# Nanobody variants against UPF0102 protein C8P69_1077

The target was the bacterial UPF0102 protein C8P69_1077.

Target sequence: MRREADPRRTAAVARGRVAEGFAMLLLLAKGYRILARRWRGAGAEIDIIARRGDVVVFVEVKARASMDLAELALAAPQRRRITAAADAYLARHPHQARGHRRYDMILVSQGGWPRHIEGAFDADV

Starting nanobody, numbered sequentially along the chain: QLQLVESGGGLVQAGGSMRLSCAASRNISNVVMGWHRQAPGKQRELVAKIIDTLPLYADSVKGRFTISRDNTKNTVYLQMNSLKVEDTAVYYCAAFDKDTAKKYWGQGTQVTVSS

Structure prediction before any mutation:
Amino acid sequence: MRREADPRRTAAVARGRVAEGFAMLLLLAKGYRILARRWRGAGAEIDIIARRGDVVVFVEVKARASMDLAELALAAPQRRRITAAADAYLARHPHQARGHRRYDMILVSQGGWPRHIEGAFDADV
Amino acid sequence: QLQLVESGGGLVQAGGSMRLSCAASRNISNVVMGWHRQAPGKQRELVAKIIDTLPLYADSVKGRFTISRDNTKNTVYLQMNSLKVEDTAVYYCAAFDKDTAKKYWGQGTQVTVSS
């Protein structure tokens, strides 16, 4: 017998997918080209990879309506996870490794516009 | 190039307050500004940073330190309250240019908290 899906977990997954859709549309409106979605490498996943001009951007999307600004600081394990996956992506796509890389966060809340936080962290901090 | 000059450090008794300033050589409105510190024998650690209007703090300083910026003066501040001996370190101003992904560091300013 299969376990019945938890409605709260199923709703959270759906909100996450909707949030990624809004984040992608925001990036497109800002002139970014989407290179990949939910890209997996080095044992981690990057929600969106995009490029505008000389900057390739690795984007983490947060779907929760958060008022806790202190939670925007990514913990070191999550920063290492994202940067390792970014390194793997660029190793497989050497044309995208030219120029600069940036790590962004996009916050999607129920009651407001998506918030794009450019340079939310870097590889060393 | 972006040059950063810290000021405001010195000697302070535990429980006291101190404000650090960091003057930038150009406009910082599109720059992530922050403060790091390095205690003797330890690695440099993030203390606080401000992304646009969003401050972020290390757990060890939350509720005691406040980062702020004045883009008209190209200056970022760190207000340090309720200082402890373990806050003793060299404090470095840091900048991250969002467009070029380059990082810049100041020379550092010593903060010494005496018991």
């Amino acid at each position: 017998m299969r376990r019945e899906a938890d409605p709260r977990r199923t709703a959270a997954v759906a909100r996450g997918r909707v949030a990624e859709g809004f984040a992608m549309l925001l990036l497109l409106a800002k002139g970014y080209r989407i290179l990949a979605r939910r890209w997996r490498g080095a044992g981690a996943e990057i929600d969106i990879i995009a490029r505008r001009g000389d900057v390739v951007v690795f984007v983490e999307v947060k779907a929760r309506a958060s008022m806790d600004l202190a939670e925007l600081a990514l913990a070191a394990p999550q920063r290492r996870r994202i940067t390792a996956a970014a390194d793997a992506y660029l190793a497989r796509h050497p044309h995208q490794a030219r120029g600069h890389r940036r790590y962004d966060m996009i916050l999607v809340s129920q009651g407001g516009w998506p918030r794009h936080i450019e340079g939310a962290f870097d590889a060393d901090v | 190039q972006l040059q950063l000059v810290e000021s405001g450090g010195g000697l302070v008794q535990a429980g006291g307050s101190m404000r650090l300033s960091c003057a930038a050589s150009r406009n910082i409105s599109n720059v992530v500004m922050g403060w790091h510190r390095q205690a003797p024998g330890k690695q440099r650690e993030l203390v606080a940073k401000i992304i646009d209007t969003l401050p972020l703090y290390a757990d060890s300083v939350k509720g005691r330190f406040t980062i702020s910026r004045d883009n008209t003066k190209n200056t970022v501040y760190l207000q340090m309250n309720s200082l402890k001996v373990e806050d003793t370190a060299v404090y470095y101003c840091a900048a991250f240019d969002k467009d070029t992904a380059k990082k810049y560091w100041g020379q550092g300013t010593q903060v010494t908290v005496s018991s």

Every structure and binding outcome here came from prediction, not measurement.

## CDR2 and CDR3 contacts

Round 1 made the change Thr53Asp in the binder's CDR2, where the threonine only grazed target Arg115. When assessed, the variant was predicted to outperform the starting design, and it became the parent sequence. Asp53 formed a salt bridge with Arg115, so the gain probably came from placing a negative charge beside a positive one that threonine had left largely unused.

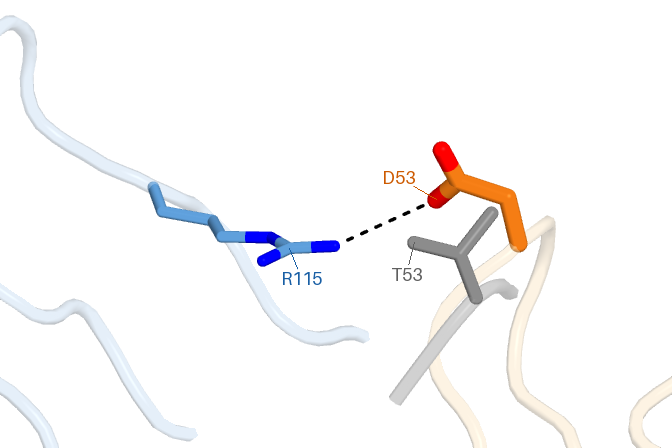
Thr53Asp beside target Arg115, with the old side chain in gray, the new one in orange and the target residue in blue. Each close-up shows one of several predicted models, with close polar atoms joined by dashes; some don't hold up in repeat predictions, and the text doesn't count them.

Round 2 combined Lys49Leu and Ile51Tyr in CDR2 with Ala101Gln in CDR3. Lys49 had hydrogen-bonded to the backbone of target Ala120, Ile51 had rested against target Ile117, and Ala101 against target His100. With these changes present, the binder's predicted hold loosened greatly, and the parent sequence was kept. The variant could not be placed reliably on the target. A lost hydrogen bond or crowding by the larger side chains could have been responsible, but this round did not separate them.

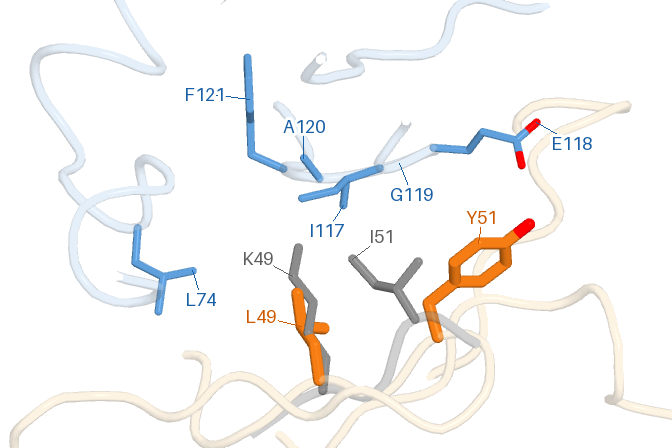
Ile51Tyr and Lys49Leu, laid onto the earlier design's pose, with target Leu74 and Ile117 through Phe121.

Round 3 introduced Leu56Asp in CDR2, replacing a leucine that lay against target Leu69. Checked in silico, it looked like a downgrade and was dropped. Asp56 made only glancing contact with target Leu69, Ala70 and Ala73. These helix residues are nonpolar, so they probably offered a carboxylate little in return for the water it would have to shed.

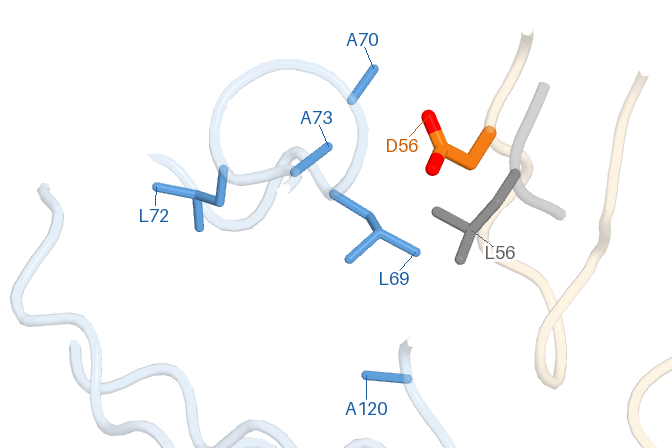
Leu56Asp with target Leu69, Ala70, Leu72, Ala73 and Ala120.

Round 4 brought together Tyr57Ile in CDR2 with Phe96Leu and Thr100His in CDR3. Tyr57 had brushed target Leu74, Phe96 had leaned on target Arg102, and Thr100 had made a backbone hydrogen bond to target His100. This variant was a stronger predicted binder than the parent sequence, and all three changes were carried forward. Ile57 had no consistent target contact, Leu96 stayed against Arg102, and the binder's new His100 hydrogen-bonded to target Asp54. No single change could be credited from this comparison.

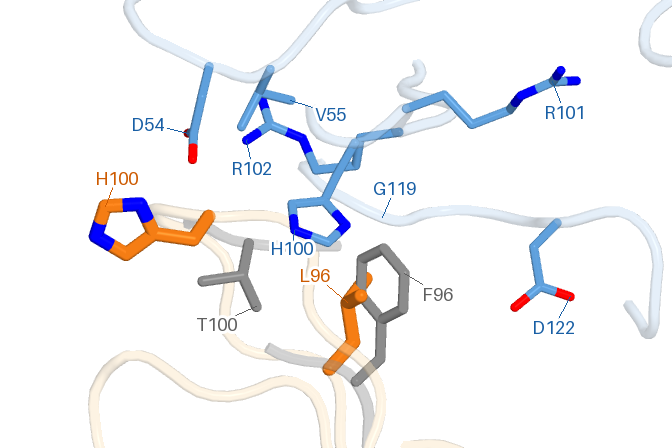
Phe96Leu and Thr100His among target residues including Asp54, His100, Arg102 and Asp122.

## Around target His100, Leu69 and the C-terminal loop

Round 5 tested Lys102Ile in CDR3, where the lysine lay along target His100. On assessment, the binder was predicted to underperform the parent sequence by a wide margin, and Lys102 stayed. No dependable binding pose emerged, so there were no new contacts to explain the loss. One possibility is that a flexible, charged chain suited this spot better than a stiff, branched, nonpolar one.

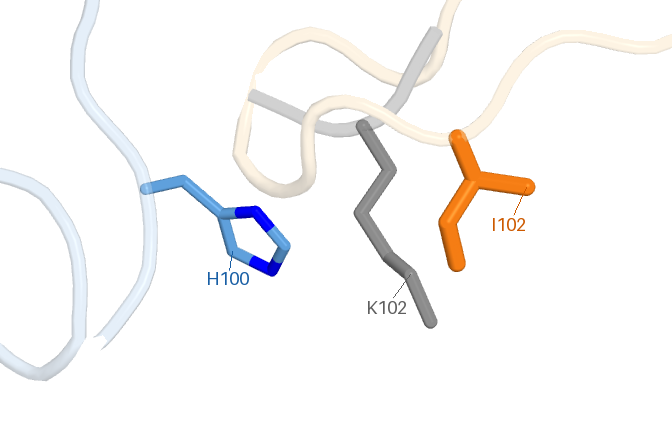
Lys102Ile beside target His100.

Round 6 made Pro55Phe in CDR2, at a proline in contact with target Leu69. With phenylalanine present, the modelled hold on the target stayed about the same, and the parent sequence was retained. Phe55 found no lasting partner, and the salt bridges from binder Lys98 to target Glu118 and from binder Lys103 to target Asp124 disappeared. The contacts did not explain why these losses cost so little.

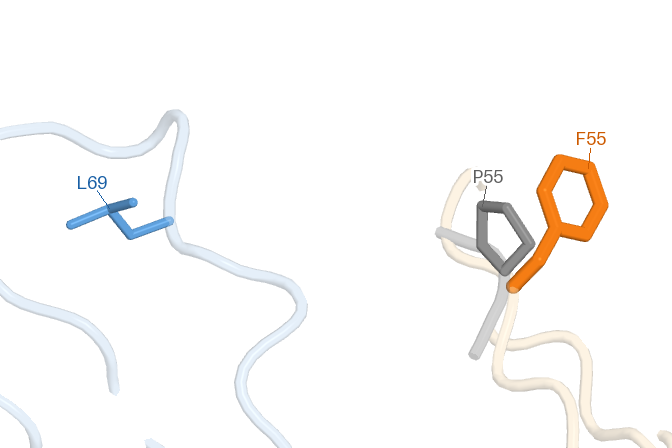
Pro55Phe beside target Leu69.

Round 7 tried Lys49Ala in CDR2. In the model of the current parent sequence, the lysine hydrogen-bonded to the backbone of target Val125. The computational check pointed to a large downgrade, and the change was discarded. The alanine variant had no trustworthy pose. Lysine's long reach and terminal amine probably helped secure the target's C-terminal loop, and neither alanine nor the leucine of round 2 could donate that side-chain hydrogen bond.

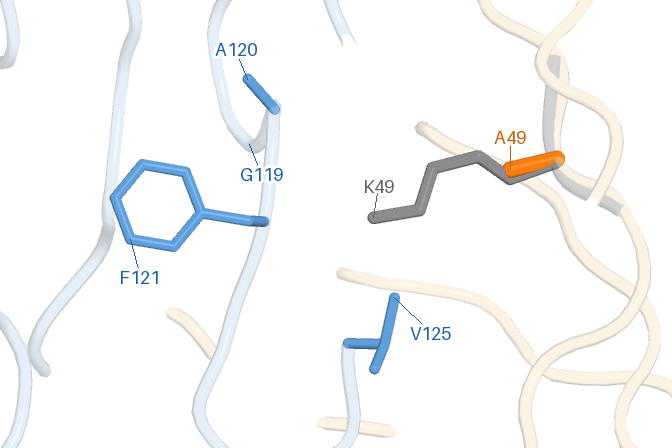
Lys49Ala, laid onto the earlier design's pose, with target Gly119, Ala120, Phe121 and Val125.

Round 8 introduced Ala101Asn in CDR3, where the alanine's methyl group sat against target Val55. The variant was predicted to be a far weaker binder than the parent sequence and was not kept. Its position on the target was uncertain. A larger, polar side chain may have fitted poorly where a methyl had met a nonpolar surface.

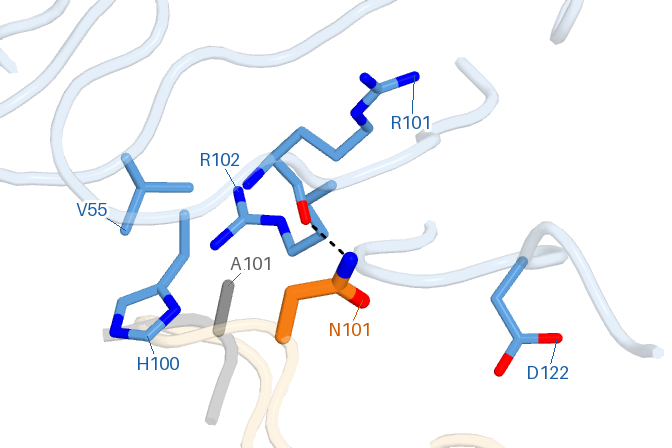
Ala101Asn with target Val55, His100, Arg101, Arg102 and Asp122.

## The nonpolar patch at target Leu69 and Ile117

Round 9 combined Leu54Ile in CDR2 with Lys98Arg and Lys102Glu in CDR3. Leu54 had nestled among target Leu69, Leu72 and Ile117. Lys98 had made a backbone hydrogen bond to target Arg102 and had lain against target Glu118 in a salt bridge, while Lys102 had touched target His100. Assessed together, the changes left the binder far behind the parent sequence in predicted binding, and none was kept.

Ile54 reached only Leu69. Arg98 preserved the backbone bond but traded the salt bridge for a hydrogen bond to the Glu118 backbone, and Glu102 both touched and hydrogen-bonded to target His100. Elsewhere, binder Leu96 parted from target Arg102, and binder His100 from target Asp54. The loss may therefore have been spread over both loops.

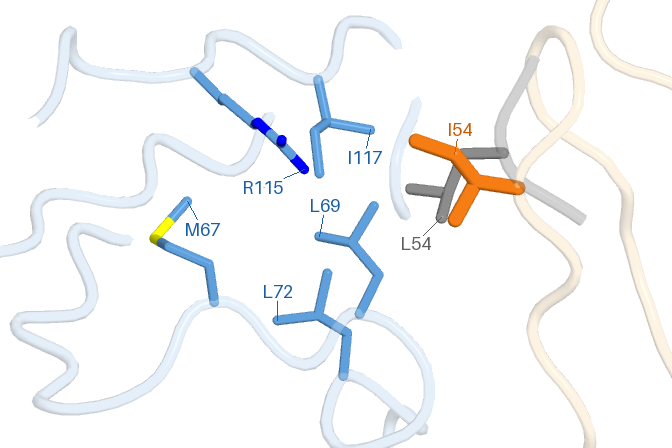
Leu54Ile with target Met67, Leu69, Leu72, Arg115 and Ile117.

Round 10 made Leu54Ile alone, at the same leucine facing target Leu69, Leu72 and Ile117. With isoleucine in place, the predicted grip loosened, and Leu54 stayed. Ile54 contacted target Leu69, Arg115 and Ile117, but no longer Leu72. The two side chains match in size and are both nonpolar, so shape was the likely cause, since isoleucine branches closer to the backbone. The drop was smaller than in round 9, suggesting that one or both CDR3 changes had added to that loss.

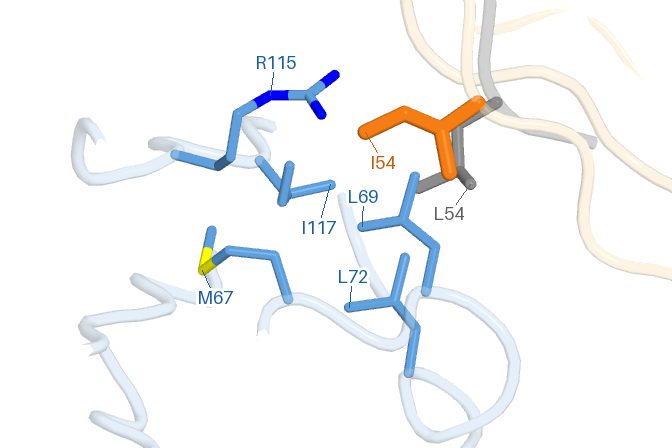
Leu54Ile as a single change, with target Met67, Leu69, Leu72, Arg115 and Ile117.

Round 11 tested Leu54Gly, again replacing the side chain that met target Leu69, Leu72 and Ile117. In silico it looked like a severe downgrade, and the parent sequence stood. Gly54 merely skimmed target Arg115, and the binder shifted on the target. Binder Pro55 gained a backbone hydrogen bond to Arg115, and binder Leu96 moved from target Arg102 to Glu118. Binder His100 and Lys102 lost their respective contacts with target Asp54 and His100. The leucine thus appeared to help set the position of the whole nanobody.

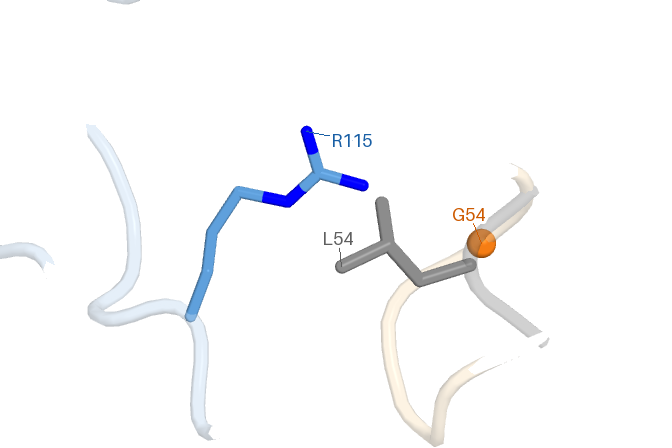
Leu54Gly near target Arg115, with the old binder laid onto the new pose.

Round 12 placed Leu54Gln against the same patch of target Leu69, Leu72 and Ile117. This variant was computed to be a weaker binder than the parent sequence and was set aside. Gln54 hydrogen-bonded to target Arg115 in place of the nonpolar contacts, and binder Asp53 lost its salbridge to that arginine. The links from binder His100 to target Asp54 and from binder Lys103 to target Asp124 also went. The new hydrogen bond apparently did not repay what was given up.

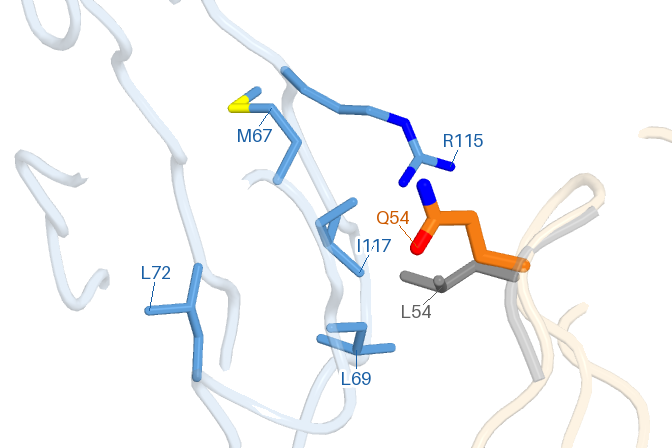
Leu54Gln with target Met67, Leu69, Leu72, Arg115 and Ile117.

## CDR3, CDR2 and the framework

Round 13 made His100Thr in the binder's CDR3, returning the starting residue where histidine had hydrogen-bonded to target Asp54. When assessed, the binder was predicted to outperform the parent sequence by far, and it became the new parent sequence.

Thr100 only lightly touched target Val55 and His100, but contacts appeared in CDR2: Lys49 with target Val125, Ile51 with target Glu118, and Leu56 with target Ala70. The smaller residue may have let the rest of the binder settle more closely. The result also implied that the gain in round 4 had come from Tyr57Ile, Phe96Leu or both.

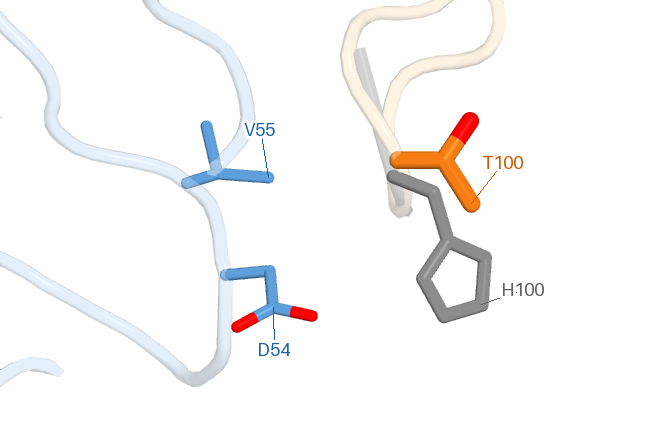
His100Thr with target Asp54 and Val55.

Round 14 applied Leu54Gln to the new parent sequence, in which the leucine bore against target Leu69, Arg115 and Ile117. With glutamine present, the predicted hold slackened sharply, and the change was rejected. Gln54 retained only Leu69, and the binder's framework His36 lost its contacts with target Asp124 and Val125, including a hydrogen bond to the Val125 backbone. In both backgrounds, a polar amide seemed a poor substitute for leucine on this largely nonpolar surface.

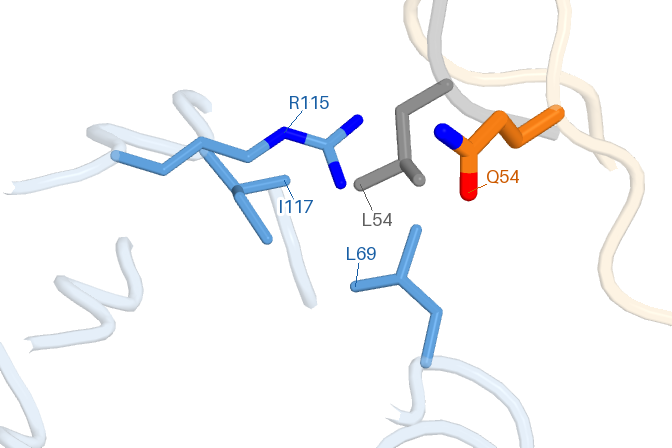
Leu54Gln with target Leu69, Arg115 and Ile117.

Round 15 tried Lys103His in CDR3. The lysine had stretched along target Asp122 and Asp124, forming a salt bridge with Asp122. Checked by computation, the change looked like a step down and was not adopted. His103 scarcely reached Asp122. Binder Val32 lost target Val125, while binder His36 lost Asp124 and its bond to the Val125 backbone. Histidine is shorter and mostly uncharged at neutral pH, which probably made it a poorer partner for this acidic tail.

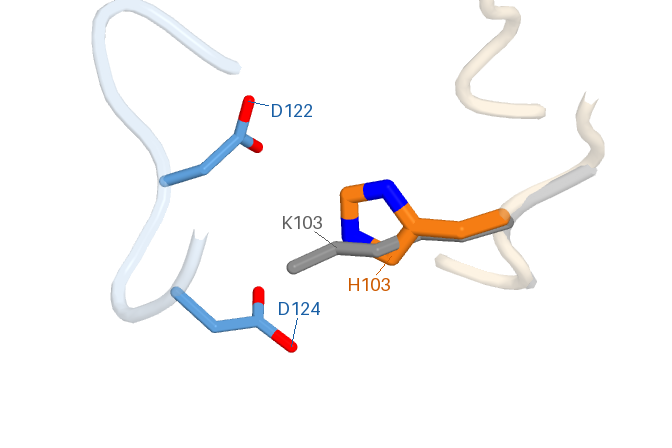
Lys103His with target Asp122 and Asp124.

Round 16 combined Leu54Ile, Ile57Tyr and Lys98Arg. Leu54 had contacted target Leu69, Arg115 and Ile117, and Ile57 had grazed target Ala70 and Leu74. Lys98 had held its backbone bond to target Arg102 and its salt bridge with target Glu118. The variant was a much weaker predicted binder than the parent sequence, which was kept.

Ile54 met only Leu69, and Tyr57 had no persistent contact. Arg98 kept the bond to Arg102 and still lay against Glu118, but again bonded to that residue's backbone with no salt bridge. Binder Ala101 gained target Arg102, whereas binder Leu46 lost target Leu74, and target Val125 lost its contact with binder Val32 and its hydrogen bond with binder His36. Leu54Ile probably contributed, given round 10, but each change's share was unresolved.

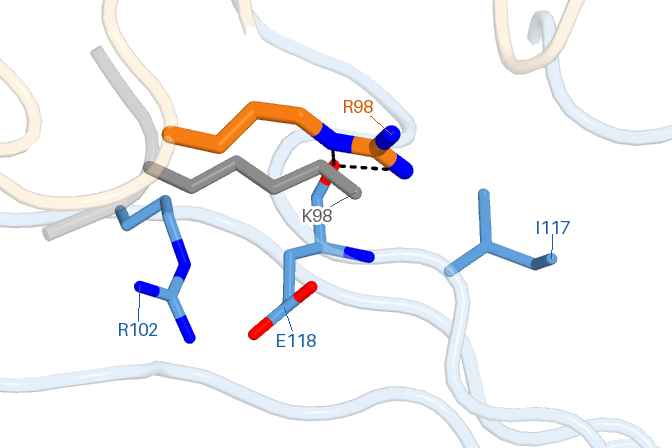
Lys98Arg with target Arg102, Ile117 and Glu118.

Round 17 made Ala101Thr in CDR3, where the alanine was tucked against target Val55 and His100. On assessment, the binder fell far short of the parent sequence in predicted binding, and Ala101 stayed. Thr101 hydrogen-bonded to target His100 and touched both it and target Arg102, but left Val55. Binder Thr100 gained a backbone bond to target His100, while binder Val32 and His36 lost contacts with the target's tail. As with asparagine, extra bulk and polarity may have disturbed the fit, here despite new local bonds.

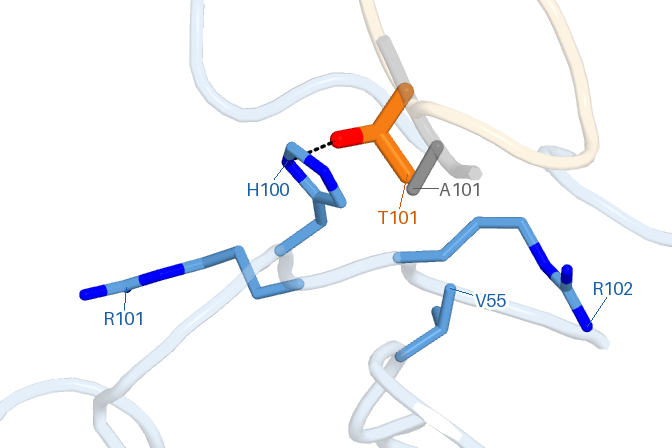
Ala101Thr with target Val55, His100, Arg101 and Arg102.

## The whole interface

The best design overall was the variant from round 13, which differed from the start by Thr53Asp, Tyr57Ile and Phe96Leu. It was predicted to bind far better than the starting design, and its interface was modelled with confidence.

Final sequence: QLQLVESGGGLVQAGGSMRLSCAASRNISNVVMGWHRQAPGKQRELVAKIIDDLPLIADSVKGRFTISRDNTKNTVYLQMNSLKVEDTAVYYCAALDKDTAKKYWGQGTQVTVSS

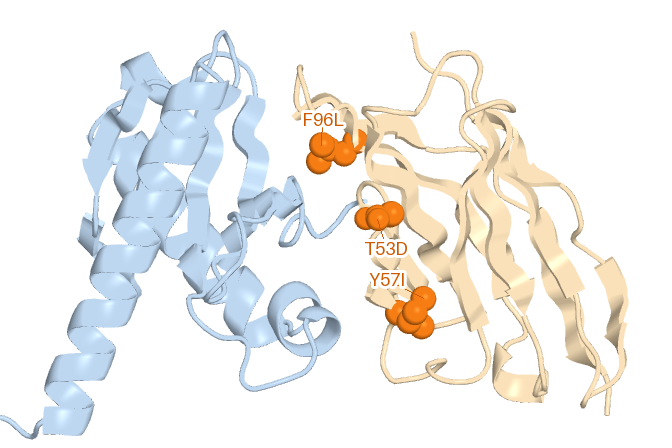
The final complex, with the target in pale blue, the binder in pale orange and the side chains that differ from the start as orange spheres.

In the binder's CDR2, the predictions favored nonpolar side chains flanked by matched charges. Leucine was preferred at position 54, facing target Leu69, Arg115 and Ile117, and at position 56, facing target Leu69, Ala70 and Leu74. Aspartate at 53 paired with target Arg115, and lysine at 49 hydrogen-bonded to the backbone of target Gly119, Ala120 and Asp122 in the final model. Binder Ile51 covered target Ile117, Glu118 and Ala120, although it was never changed alone.

In CDR3, the predictions favored small residues near target Val55 and His100, namely threonine at 100 and alanine at 101. They also favored lysines at 102, along target His100, and at 103, against target Asp122 and Asp124. Binder Leu96 on target Arg102 and binder Lys98 on target Glu118 belonged to the best design, but those positions were varied only in combinations. Binder Val32, His36, Ala94 and Trp105 met the end of the target's tail, and several variants with weaker predicted binding lost contacts there.

The predictions argued against alanine at binder position 49, isoleucine, glycine or glutamine at 54, aspartate at 56, histidine at 100 or 103, larger polar residues at 101, and isoleucine at 102. An added hydrogen bond was no guarantee of improvement: at positions 54, 100 and 101, the favored residue was the one that preserved contacts across the rest of the interface.